The target is a TIGR02453 family protein from Bacillota: MTFQGYTQETVDFLWGIRFNNERGWFMDHKQDYQNHLLSPTRALAEQVYDAIHEGFPDEPFLLKMSRIYRDARRLHGQGPYKDHLWFCIRTGDQDWTGRPTFYFEIAPDYYSYGMGFWCPRPALMAAYRQGIDRHPEELSRLVRQFNKQDVFALAGPEYARSKGETTPLLRPWYNRKSINLQHDVPLDDRIFSPELAQDVINGFRSLMPFYRYFDRLCASTAEA

The starting design is a 63-residue minibinder: MEELIKEMEKLFKKFEEYVEKKFKEFIASGGKISLEEFIEEILRAASYVFRIVVRMLEKFEKQ

Predicted structure:
Amino acid sequence: MTFQGYTQETVDFLWGIRFNNERGWFMDHKQDYQNHLLSPTRALAEQVYDAIHEGFPDEPFLLKMSRIYRDARRLHGQGPYKDHLWFCIRTGDQDWTGRPTFYFEIAPDYYSYGMGFWCPRPALMAAYRQGIDRHPEELSRLVRQFNKQDVFALAGPEYARSKGETTPLLRPWYNRKSINLQHDVPLDDRIFSPELAQDVINGFRSLMPFYRYFDRLCASTAEA
Amino acid sequence: MEELIKEMEKLFKKFEEYVEKKFKEFIASGGKISLEEFIEEILRAASYVFRIVVRMLEKFEKQ
């Protein structure tokens, strides 16, 4: 299935479910959800997955898509439906929130894609900093290339107090509780173009060296 | 007629609530959200509201 672009009905549904987050409205607009949000997102996800799998056939990547229903245990004053949809490409099923993950997300007012951690354990981030201390040149090479591009930005919450000293190049990367390399875009006409799929594919390919760096970190930390 | 007006009032109330929410976030951001970004978000939501109003008027005309 090939992604043909989202439609204006996609955007209208996302605003609609944000404004009318209730079962009656959702059921009345379920066809719009299926045709204009779910189906195009699945097409995008499958096209992106196929390209990543073809380029990295030895990696056991899994494709996972979010569901529109919120977890009933985590509503926190919100309605029963998400006002966004996402997919991710990752390896492994267990402890996936602590592993590096490629993602794409669309919401009424933005879309975002990139690679990072959802919830890395503190022990992993400690090992990350130790790796920088012992072998700073590995990450330095990746960061120099990363600093030459302007699509992705380094994000992730920082510690209030520095965890140590490192080179000026790596300082922004060192003091983080989590790392995400993300491209956040206010919704624009790009979402209506089939070319969005290639943007995401190219983006994930460009981030693959970081994925492998973090994946190796996860593997070595689990053995310890 | 009265049903249409009631539906429009409901829609505009939801939009008002959204604008208030986004304005509060803009102010609380301490300058991290620019005025231009705030205005653009409101315009996107307004575009949705306008399209729904047009659909409501078209449905009323068919009756």

The site centers on a target helix carrying Q8, D12, W15, G16, R18 and F19. Around it lie loop residues N20, E22, P108, D109 and L187, and strand residues Y110 and P186. The binder faces it with two helices. Every structure and outcome here comes from computation, and none from an experiment.

Does changing K to D at position 14, Y to D at position 18 and R to K at position 44 cost us anything in binding? Yes, binding is predicted to drop. The binder's K14 lay against target F19, its Y18 covered W15 and F19 and hydrogen-bonded to R18, and its R44 bonded to the L187 backbone. The variant cannot be placed reliably. Short, charged aspartates probably make poor partners for aromatic rings, though no one mutation can be blamed.

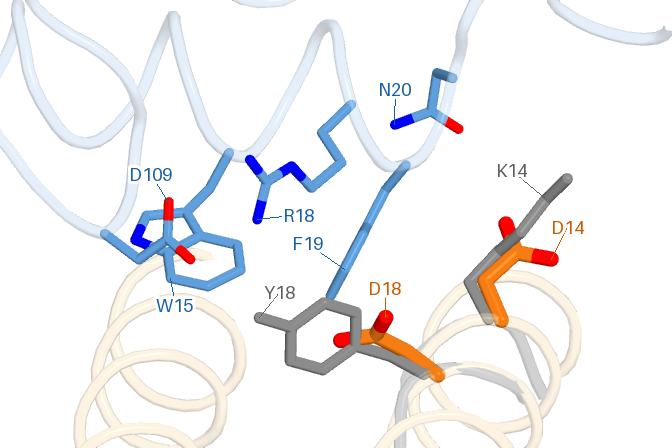
Y to D at position 18 and K to D at position 14, overlaid on the earlier pose near target W15, R18 and F19, with old side chains gray, new ones orange and target residues blue. In every panel, a dashed line is a polar contact in that particular model; a bond that most other predictions lack is treated as absent in the text.

What's the likely effect of K to D at position 10? Likely no real change. This first-helix lysine only grazed target E22, and the aspartate makes no lasting contact, so there seems little to lose. We keep the starting design.

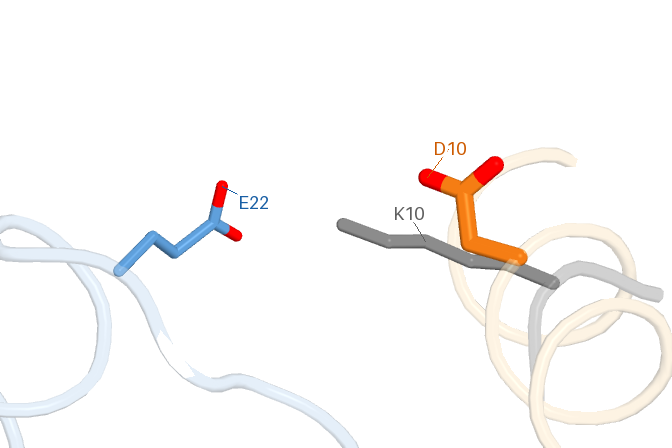
K to D at position 10, with target E22.

Do Y to F at position 18 and R to L at position 44 compromise binding relative to the working design? No, the prediction roughly matches it. The binder's F18 loses the hydrogen bond to target R18 but packs against W15, R18 and F19, while L44 trades a backbone bond for packing on W15 and D109. The ring at 18 may matter more than its hydroxyl. Neither mutation is kept.

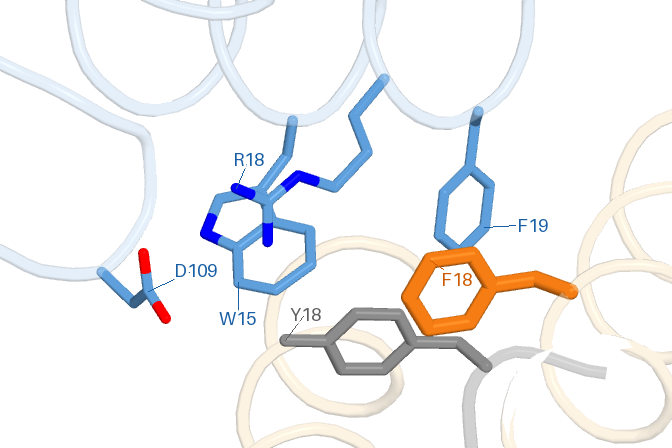
Y to F at position 18, with target W15, R18, F19 and D109.

Is there a cost to Y to L at position 18 with R to M at position 51? Yes, predicted binding falls. Leucine lacks the flat ring that met target W15 and F19, and methionine cannot replace the second-helix arginine's salt bridge to target D12. Either could explain why no dependable pose emerges.

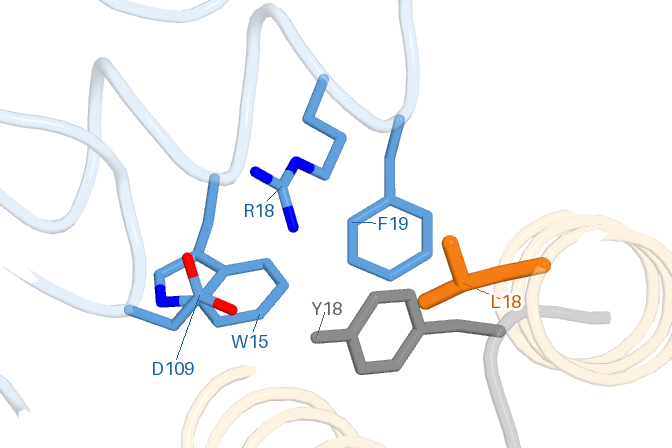
Y to L at position 18, with target W15, R18, F19 and D109.

What should we expect from K to E at position 32? Probably no real change. This binder loop position makes no steady contact with the target under either charge, and the working design stays as it is.

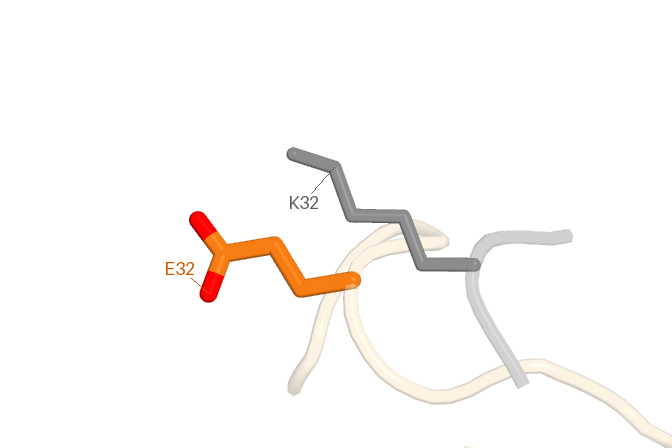
K to E at position 32, with no target residue close enough to draw.

Do E to Q at position 7 and R to K at position 55 compromise binding? No, they are a predicted improvement, and both enter the working design. Position 7 stays clear of the target, and lysine keeps the arginine's salt bridge to target D12. The binder's F15 now meets target F19, and its E41 pairs with target R18, but those contacts also appeared in trials that gained nothing. The contacts leave this gain unexplained.

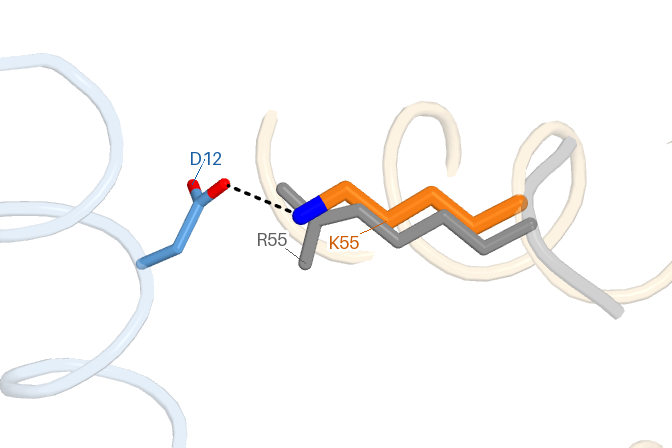
R to K at position 55, with target D12.

Do we pay for K to G at position 10, K to S at position 14 and Y to D at position 18? Yes, with a large predicted loss and no trustworthy pose. In the working design, K10 forms a salt bridge with target E22, while K14 and Y18 both cover F19. The replacements remove that charge pair and much of the packing surface, and glycine may also loosen the helix.

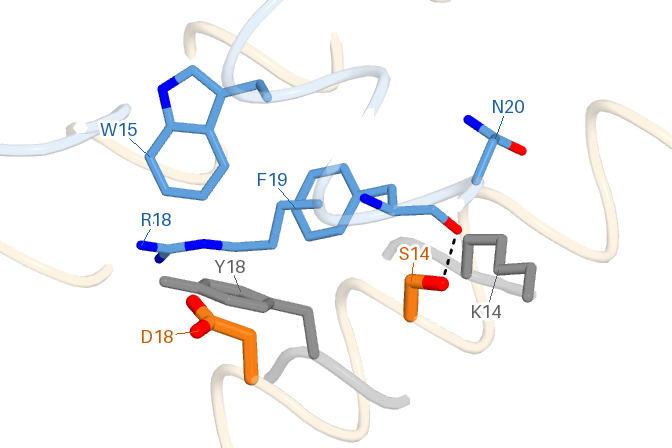
Y to D at position 18 and K to S at position 14, with target W15, R18, F19 and N20.

What's the likely effect of K to E at position 14 with Y to H at position 48? Likely a large loss in binding. From the second helix, the binder's Y48 spanned target D12, W15, G16 and F19. Glycine has no side chain, so it leaves room for a broad ring, which the smaller, more polar histidine may fill poorly. The lysine against F19 goes too, and the variant finds no reliable placement.

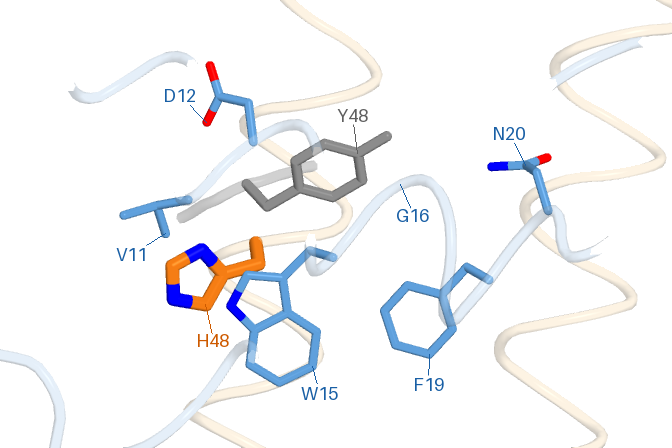
Y to H at position 48, with target D12, W15, G16 and F19.

Do F to Q at position 15 and R to M at position 51 compromise binding? Yes, severely in the prediction, which offers no convincing pose. The binder gives up a ring against target F19, along with an arginine that lay along Q8 and paired with D12. Both trials with methionine at 51 lose ground, which suggests the charge is useful, but each includes another mutation.

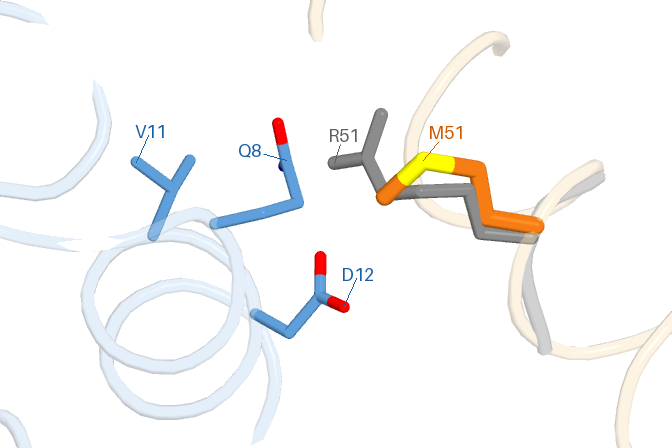
R to M at position 51, overlaid on the earlier pose near target Q8, V11 and D12.

Does Y to W at position 18, with K to R at position 55, cost us anything? Yes, binding is expected to weaken, and the pose becomes uncertain. Tryptophan may be too bulky where tyrosine fitted against target W15, R18 and F19. Restoring the arginine that paired with D12 also undoes half of the earlier improvement's mutations, so the cause remains open.

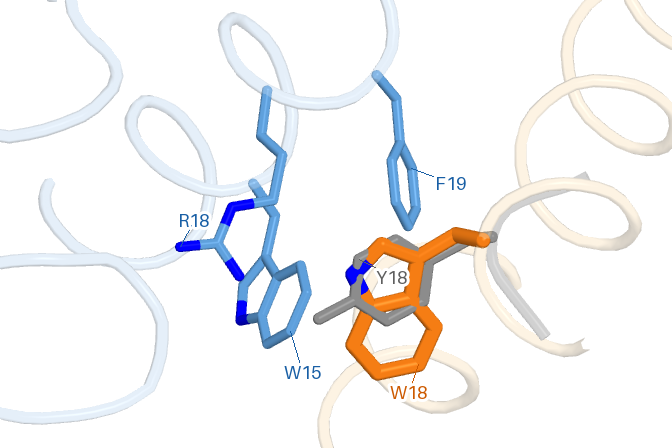
Y to W at position 18, with target W15, R18 and F19.

What's the likely effect of F to H at position 15 and Y to D at position 48? Likely a steep loss, with no reliable pose. Two binder rings that touched target F19 give way to polar side chains. Aspartate at 48 would also bring negative charge near target D12, which plausibly adds repulsion to the lost packing.

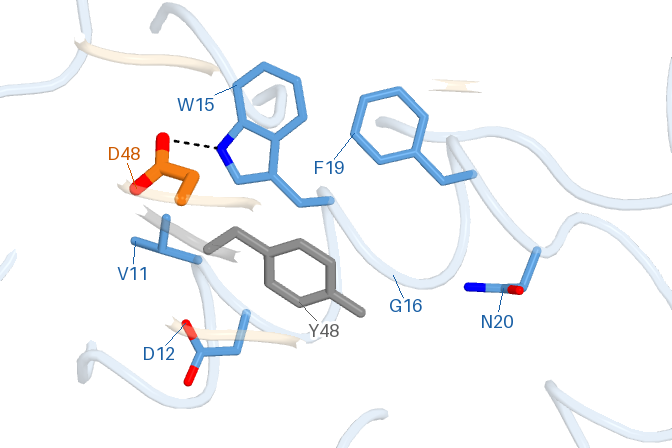
Y to D at position 48, with target D12, W15, G16 and F19.

Do M to L at position 8, R to M at position 44 and E to L at position 61 compromise binding? No, it is predicted to hold about level. Binder positions 8 and 61 have no steady target contact before or after. R44 only brushed target W15, D109 and P186, and methionine settles against D109, apparently an even trade. None is carried forward.

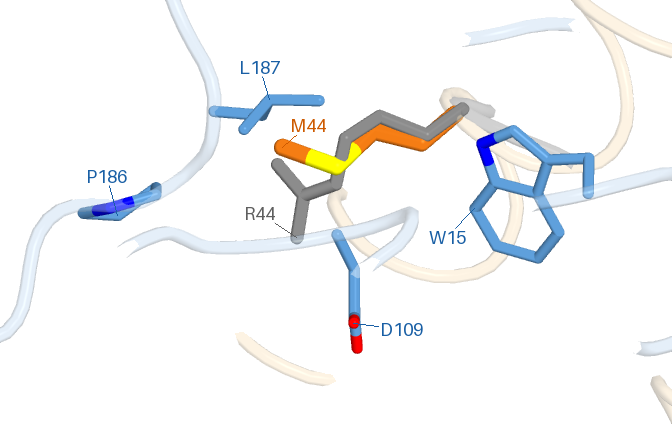
R to M at position 44, with target W15, D109, P186 and L187.

Does I to M at position 52 cost us anything? No, it gains predicted binding and joins the working design. The isoleucine on the second helix made no steady target contact, whereas the longer, flexible methionine reaches target D12. That added packing may explain the gain, which comes even as binder F15 leaves target F19 and binder E41 loses its salt bridge to R18.

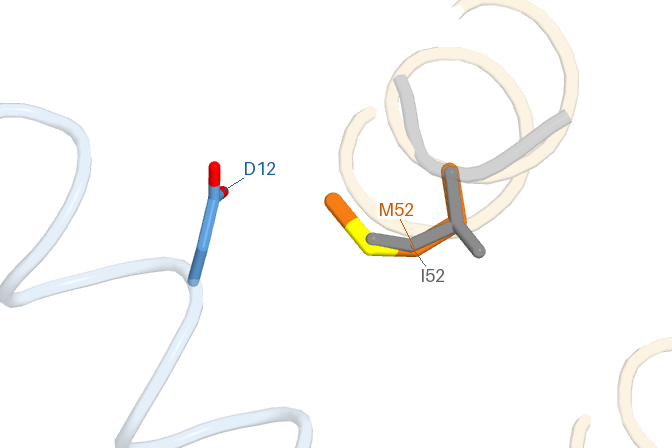
I to M at position 52, with target D12.

What's the likely effect of R to S at position 44? Likely a loss in binding. The arginine lightly touched target W15, D109, P186 and L187, while serine reaches only W15. Binder K10 also loses its salt bridge to target E22, though F15 returns to F19. Since the longer leucine and methionine were tolerated in other combinations, serine may leave too much space empty in this setting.

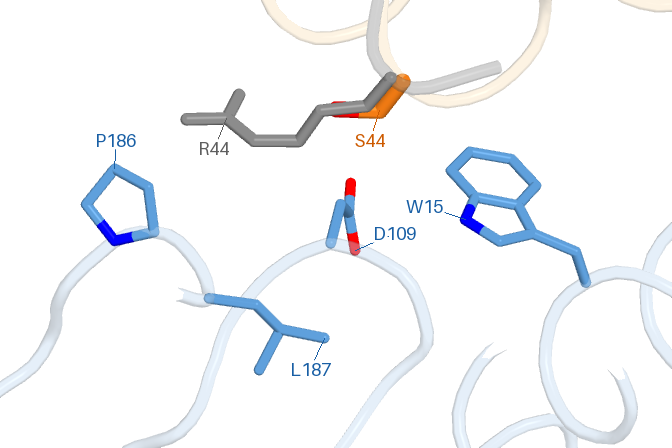
R to S at position 44, with target W15, D109, P186 and L187.

Do E to S at position 40, E to K at position 41 and R to S at position 44 compromise binding? No, they bring a large predicted improvement, and all three are kept. The binder's E41 sat against target D109, negative beside negative. Lysine removes that repulsion and packs on D109 and P186. S40 meets P186 where glutamate had no steady contact, and S44 hydrogen-bonds to W15. Elsewhere, binder Y18 switches its hydrogen bond from target R18 to D109, K10 gains one to N20, K14 loses one to the F19 backbone, and M52 leaves D12.

Serine at 44 was unfavorable alone, so the mutations at 40 and 41 change the picture, although we cannot separate their shares. Removing two acids while shortening residue 44 may let this helix settle more comfortably against the target.

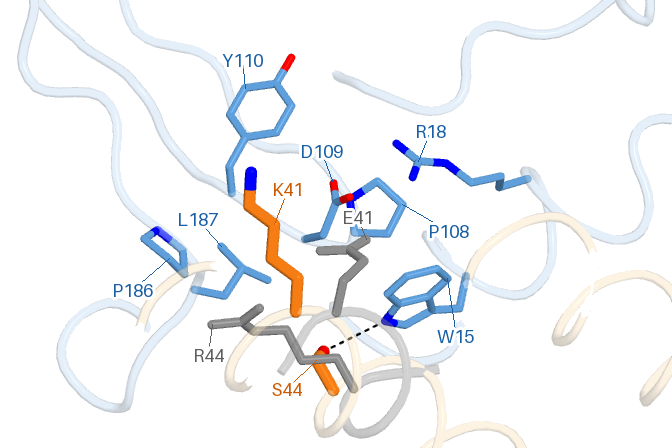
E to K at position 41 and R to S at position 44, with target W15, D109 and P186.

This gives the best design overall, with a confidently modelled interface and far better predicted binding than the start: MEELIKQMEKLFKKFEEYVEKKFKEFIASGGKISLEEFISKILSAASYVFRMVVKMLEKFEKQ

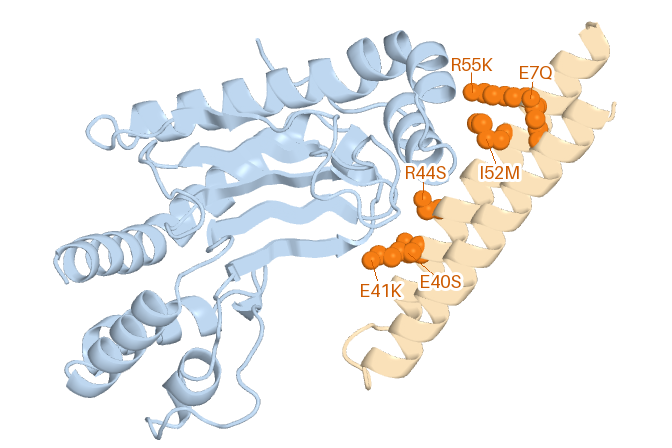
The final complex, with the target pale blue, the binder pale orange and side chains that differ from the start as orange spheres.

The predictions favor a binder that covers the target's W15 and F19. Tyrosines at binder positions 18 and 48 do much of that work, helped by L11, K14 and A45, and phenylalanine appears acceptable at 18. Around this aromatic center, the models favor positive side chains facing the target's acids: binder K10 at E22, K22 and K41 at D109, and R51 at D12. Binder E37, S40 and K41 rest against target P186, with S44 favored only alongside the mutations at 40 and 41. Methionine at 52 and the pairing of Q7 with K55 each helped in the predictions, though none holds a steady contact in the final model.

The predictions argue against acids facing target D12 or D109, and against shortening residue 44 alone. They also discourage small or polar replacements at binder positions 14, 15, 18 and 48, leucine or tryptophan at 18, and removing the charge at 51, though each of those was tried only alongside other mutations.